# Side-chain replacements in a nanobody against a Parabacteroides lipocalin-like protein

The target is a lipocalin-like domain-containing protein from Parabacteroides, possibly represented here by a single domain.

Target sequence: MKTNMGKVFTTLLCMMMCLSLYAQGFTPDMVVGLWNFSAPNAPYGYQEGTCQIKKTGENLSAVFTISGTEMTVKEIKKESNTYKCNFYVDGTYVSLIFKQEDKKQLVGKANAEGMVIPITFTKIIKAVQAR

Starting nanobody: EVQLVESGGGLVQPGRSLTLSCAASGFTSNNYIMGWYRQAPGKQRELVAAIFKTNINYADSVKGRFTISRDNAKNSIYLQMNSLRPEDTALYYCALKIFDYSGYYHRAYDYWGQGTQVTVSS

Here is the predicted structure of the unmutated complex.
Amino acid sequence: MKTNMGKVFTTLLCMMMCLSLYAQGFTPDMVVGLWNFSAPNAPYGYQEGTCQIKKTGENLSAVFTISGTEMTVKEIKKESNTYKCNFYVDGTYVSLIFKQEDKKQLVGKANAEGMVIPITFTKIIKAVQAR
Amino acid sequence: EVQLVESGGGLVQPGRSLTLSCAASGFTSNNYIMGWYRQAPGKQRELVAAIFKTNINYADSVKGRFTISRDNAKNSIYLQMNSLRPEDTALYYCALKIFDYSGYYHRAYDYWGQGTQVTVSS
């Protein structure tokens, strides 16, 4: 056995580890972060705010904030390239579907008791880190 | 006092048409949604149609058969129901949701009419 067998084994091990990551379906989730949202067709008072999307383990969740009031979304389901969730805003059940348009933008629609409301999210890139 | 008064229900044969009306009064906000819901015996209340500004939405089961419209001068909405089917039999409610807000609060208030019965039977 020549000394080159160790190099071949190491190279094959690295390739097998890379294939294992692909076989597990690892994909960075770029929807995580803090977003400004805009929904100009929503009722006045609900047309803008923020959305913090977080990932804990495999679970995606979010907190929407409108005028200082927080609405928690415990689970965001990913189905192919689409994200779906349901939550309440002032007692109104909202169903939200969105997709990532690019690194800095999400686009979607909210359905709230028959209102179909286009919504866009713009990423907040420079969060101030608190000491 | 907010009031919603429905009318136009009745007994009709399958394939016929009805027009429901709802007159709304007792509020001054223009920040509201109006719509029609229905509830058949033993079923949950379901959305039929809603209108907010120019945004109109229908339940899938009534698309192409029902049309919602609004008369802003009368603060009224209407539901034109064509090609009625026995499964459209229900108590139909007018609904109003008024949104109240400021820079640091938002609230929603729901109002319902008493309902008008629609029965589709041979």

The site comprises the target's Pro40–Gln47 loop, strand residues Ile66, Thr69, Thr92, Met115 and Val116, and loop residues Ser67, Asp90, Glu113 and Gly114. Numbering is sequential along each chain and follows no antibody scheme. All structures and binding effects described here are computed, not measured. Each mutant is made from and compared with the baseline, the best design at that point.

## CDR3 and the target loops

F99D, in CDR3, is predicted to bind much more weakly. The binder's Phe99 rests against target Pro43 and Tyr46, whereas the mutant has no reliable pose. A small, charged carboxylate is probably a poor partner for these two rings.

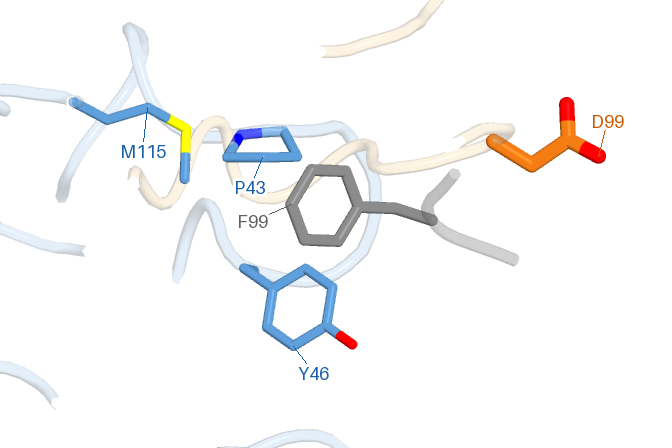
F99D laid onto the baseline pose, with the old side chain gray, the new one orange, and target Pro43, Tyr46 and Met115 blue. Here and below, any dashes link polar atoms that lie close in one sampled model; the description keeps to bonds found in a majority of the models.

For Y101R, also in CDR3, the predicted effect is negative. The tyrosine lies against target Tyr44 and Gly45, a surface that may favor a flat ring. The mutant cannot be placed confidently, so the arginine's contacts are uncertain.

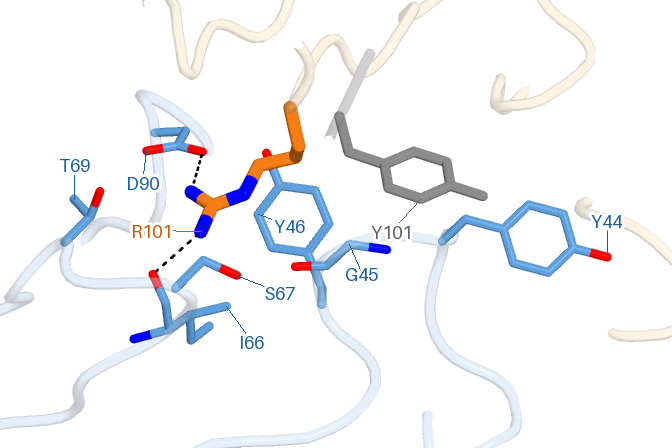
Y101R with target residues including Tyr44, Gly45 and Ser67.

The CDR3 replacement D110S leaves predicted binding about the same, and Asp110 stays. The aspartate sits near the like charge of target Glu113, while serine makes no persistent contact. Any repulsion between the acids apparently costs little.

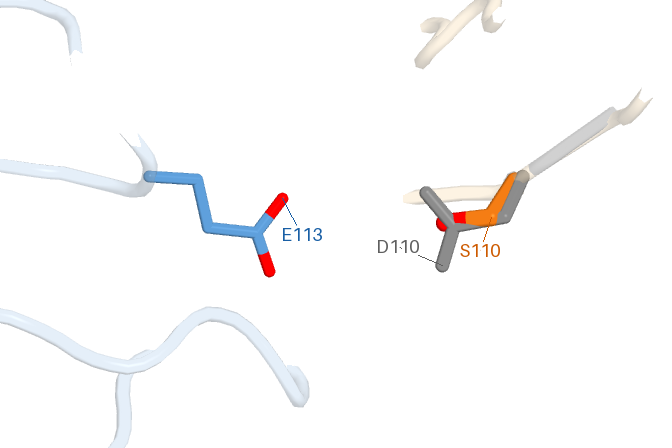
D110S with target Glu113.

With F99V, the nanobody is predicted to bind far more weakly. No dependable pose emerges to replace the phenylalanine's contacts with target Pro43 and Tyr46. Valine is nonpolar but short and branched, which suggests that this position needs reach or an aromatic face as well as hydrophobicity.

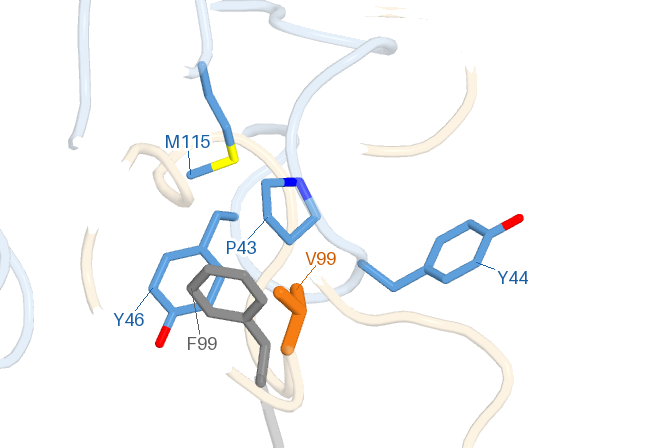
F99V laid onto the baseline pose, with target Pro43, Tyr44, Tyr46 and Met115.

Y104G, in CDR3, is predicted to bind more tightly and becomes the baseline. Tyrosine and glycine both merely graze target Ser67, so the contacts do not explain the gain. Glycine may allow the loop a more favorable backbone conformation.

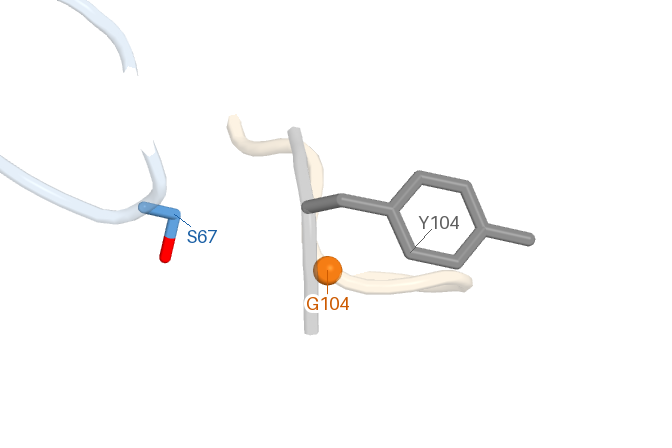
Y104G with target Ser67.

H106R has a negative predicted effect. In CDR3, His106 nestles against target Tyr46, Ile66 and Thr69, and hydrogen-bonds to Asp90 and the Ile66 backbone. Arginine keeps the backbone bond and forms a salt bridge with Asp90, but trades contact with Thr69 for Gly45. The charge pair seems not to compensate for losing the compact ring's fit.

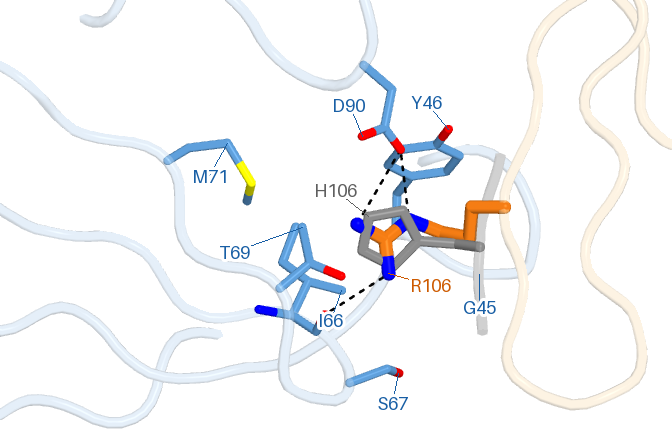
H106R with target residues including Gly45, Tyr46, Ile66, Thr69 and Asp90.

## Polar side chains across the three CDRs

In CDR2, N57A is predicted to weaken binding. Asparagine touches target Gly114, and alanine touches both Gly114 and Met115. Binder Tyr37 gains a hydrogen bond to target Glu113, but binder Asn31 and Phe52 lose contact with target Pro43 and Met115, respectively. The cost may come from this wider rearrangement.

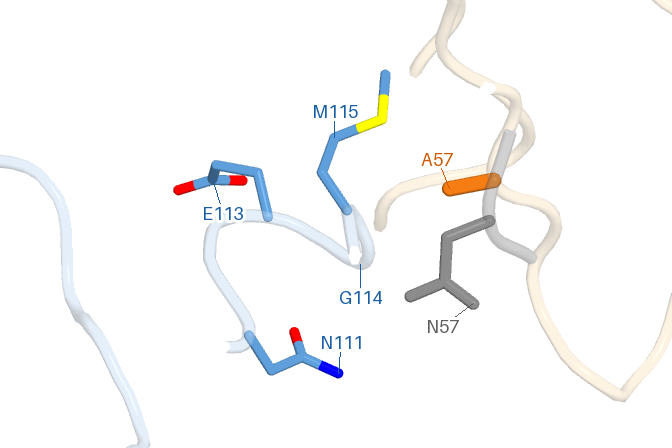
N57A with target Asn111, Glu113, Gly114 and Met115.

The predicted effect of N31V, in CDR1, is strongly negative. Asn31 sits against target Pro43 and Tyr44 and hydrogen-bonds to the Tyr44 backbone. A valine side chain cannot make that bond, which may be why the mutant finds no convincing pose.

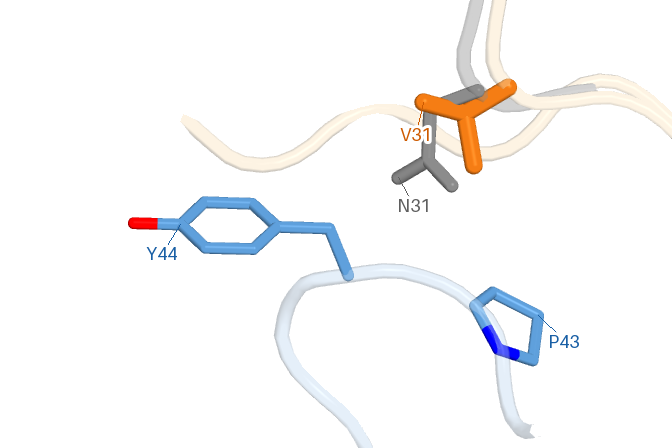
N31V with target Pro43 and Tyr44.

K97G, at the start of CDR3, is predicted to bind much more weakly. Lys97 donates a hydrogen bond to target Thr92, and the mutant's placement is unresolved. Glycine removes that bond and a positive charge near the target's acidic residues, and may also loosen the base of the loop.

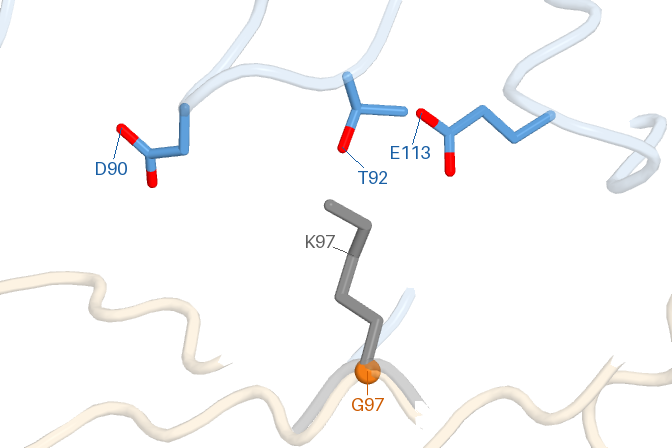
K97G laid onto the baseline pose, with target Asp90, Thr92 and Glu113.

N55Q, in CDR2, is predicted to bind much more tightly and joins Y104G in the baseline. Both amides hydrogen-bond to the backbone of target Val116, but glutamine, longer by one methylene, also leans against that residue. Elsewhere, the backbone of binder Arg107 gains a hydrogen bond to target Asp90, while binder Asn31 loses contact with target Pro43. The extra reach plausibly improves packing without sacrificing the polar contact.

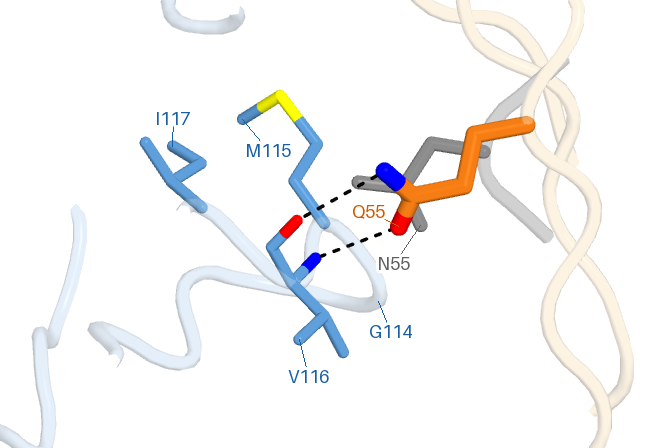
N55Q with target Gly114, Met115, Val116 and Ile117.

Predicted binding is essentially unchanged by K53N, in CDR2, which is not carried forward. Lysine only brushes target Pro40, Asn41, Ala42 and Gln47, and asparagine has no lasting contact. The position appears peripheral.

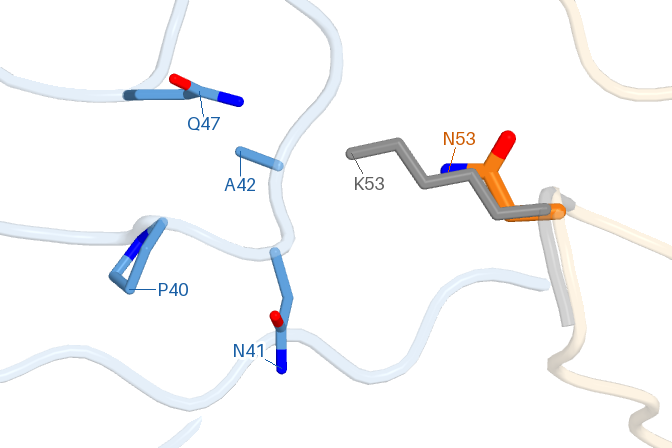
K53N with target Pro40, Asn41, Ala42 and Gln47.

## Around target Gly45, Asp90 and Glu113

On the baseline carrying Y104G and N55Q, Y101R again has a negative predicted effect. Arginine now hydrogen-bonds to target Ser67 and the Gly45 backbone, but gives up the tyrosine's packing against Tyr44 and Gly45. These new bonds, which must compete with water, seem worth less than the ring contact.

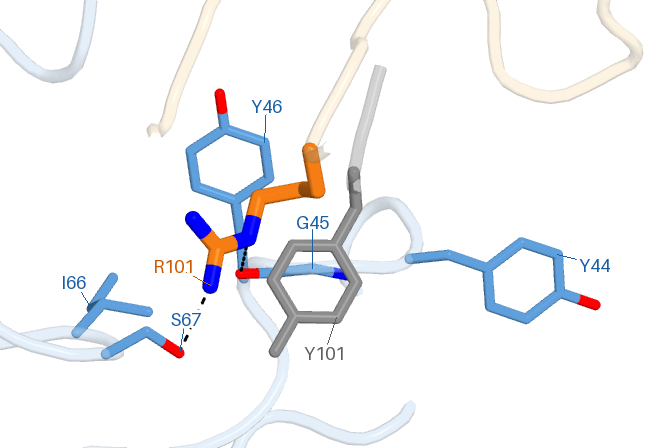
Y101R with target Tyr44, Gly45, Tyr46, Ile66 and Ser67.

The CDR3 mutant A108D is predicted to bind far more weakly. Alanine makes only marginal contact with target Tyr46 and Asp90. Aspartate hydrogen-bonds to Tyr46 but brings a negative charge next to Asp90. Binder His106 loses its Thr69 contact and its bonds to Ile66 and Asp90, engaging target Gly45 instead, and binder Tyr101 picks up target Ser67. Charge repulsion probably disrupts the network around His106.

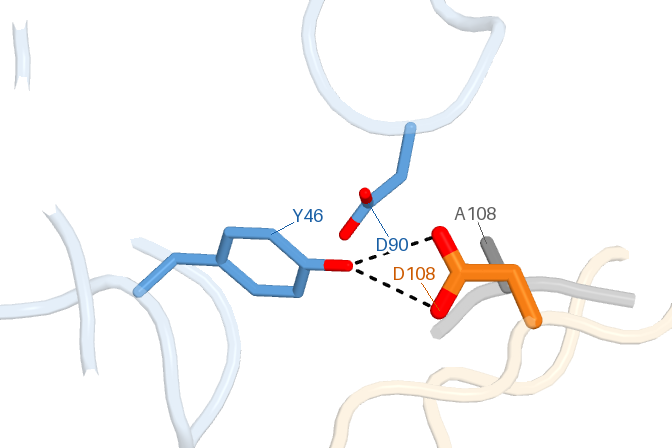
A108D with target Tyr46 and Asp90.

For A50T, in CDR2, weaker binding is predicted. Alanine has no consistent contact, whereas threonine hydrogen-bonds to the backbone of target Glu113. Binder Ile33 and Leu47 also come to touch Glu113, and binder Tyr37 hydrogen-bonds to it, but its salt bridge with binder Lys97 disappears. That loss may outweigh the added contacts.

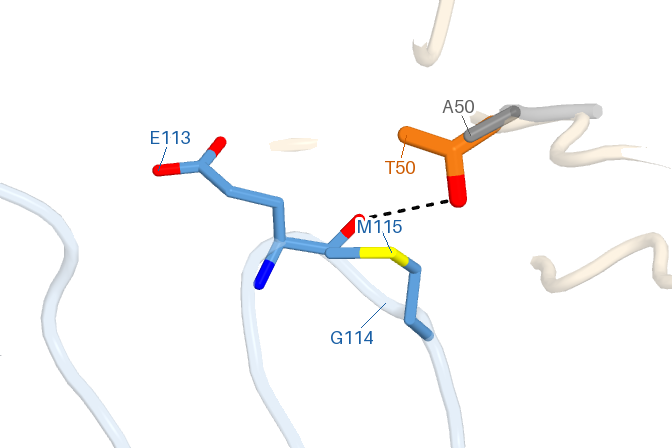
A50T with target Glu113, Gly114 and Met115.

## Around target Pro43, Tyr44 and Tyr46

Repeated on the current baseline, N31V remains strongly negative in its predicted effect. Valine touches target Pro43 in place of the asparagine's packing and backbone hydrogen bond at Tyr44. Binder Phe52 also loses target Ala42, and binder Arg107 loses its bond to target Asp90. The amide may therefore help seat the whole nanobody.

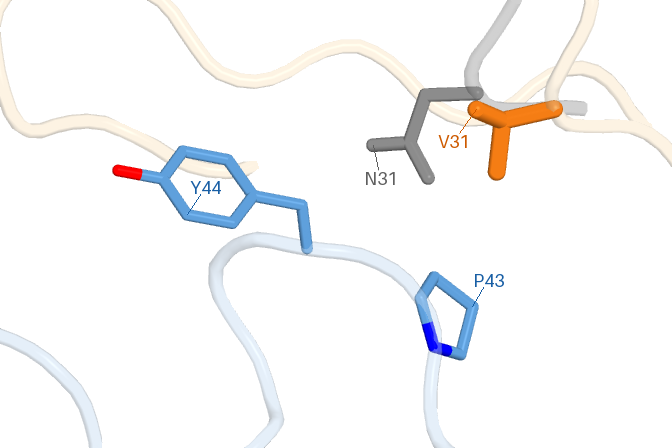
N31V beside target Pro43 and Tyr44.

N31Y is predicted to bind much more weakly. Tyrosine covers both target Pro43 and Tyr44 but lacks the asparagine's bond to the Tyr44 backbone. Since a small aliphatic and a large aromatic residue both fare poorly, that bond is the likeliest missing feature.

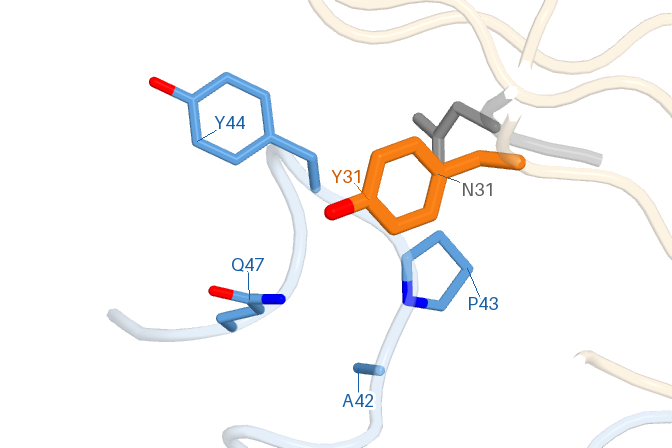
N31Y with target Ala42, Pro43, Tyr44 and Gln47.

H106L has a large negative predicted effect. Histidine combines packing with hydrogen bonds to target Ile66 and Asp90, while the leucine mutant has no well-defined pose. Leucine is similar in size but cannot form these bonds. Its larger penalty than that of arginine, which keeps both polar partners, suggests that they matter.

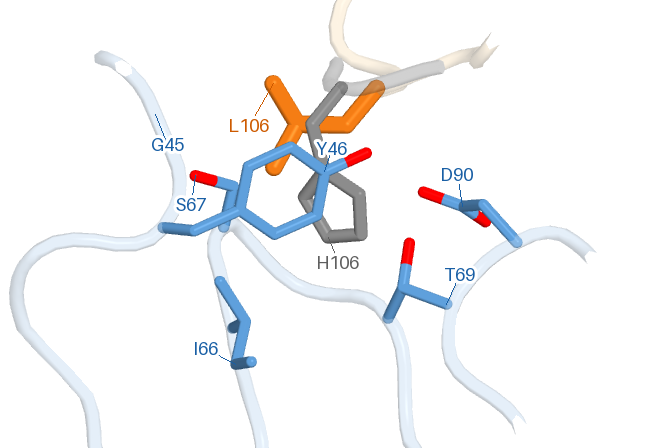
H106L with target residues including Tyr46, Ile66, Thr69 and Asp90.

With F99Y, the nanobody is predicted to bind more weakly. Both rings contact target Pro43, Tyr46 and Met115, but the mutant loses the backbone bond from binder Arg107 to target Asp90. The added hydroxyl may nudge CDR3, while the retained ring could explain why the penalty is milder than for aspartate or valine.

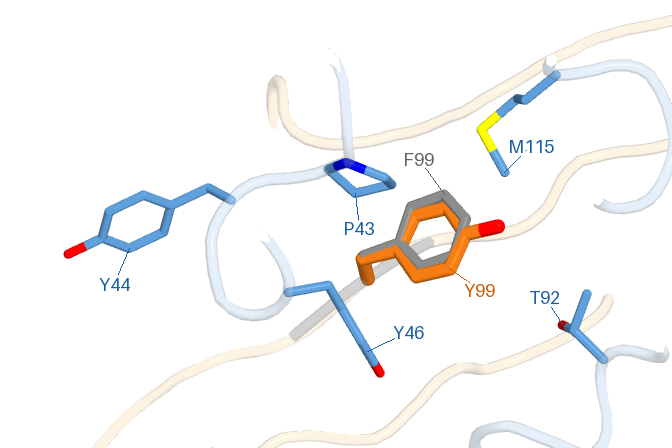
F99Y with target Pro43, Tyr44, Tyr46, Thr92 and Met115.

## The whole interface

The best design carries Y104G and N55Q. It is predicted to bind much more tightly than the starting nanobody, and its interface is modelled with confidence.

Final nanobody: EVQLVESGGGLVQPGRSLTLSCAASGFTSNNYIMGWYRQAPGKQRELVAAIFKTQINYADSVKGRFTISRDNAKNSIYLQMNSLRPEDTALYYCALKIFDYSGGYHRAYDYWGQGTQVTVSS

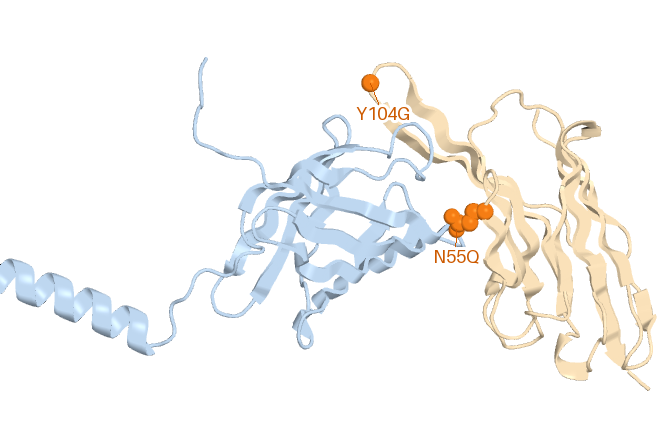
The final complex, with the target pale blue, the binder pale orange and the side chains that differ from the start as orange spheres.

The predictions favor a binder that meets the target's Pro43–Tyr46 stretch with phenylalanine at position 99 and tyrosine at 101, and bonds to its backbone through asparagine at 31. They favor histidine at 106 to link target Ile66 and Asp90, and lysine at 97 to reach target Thr92 and Glu113. Along target Gly114–Val116, amides are preferred: asparagine at binder position 57 and the longer glutamine at 55. Glycine is favored over tyrosine at 104, while 53 and 110 tolerate the replacements tried.

The predictions argue against removing the rings at 99 and 101, adding a hydroxyl at 99, or giving up the hydrogen bonds at 31 and 106. They also favor keeping alanine at 108, where an acid approaches target Asp90, and at 50, where threonine costs the Lys97 salt bridge. At this site, a new hydrogen bond or charge pair tends to bring no predicted benefit when it displaces the contacts that carry the interface.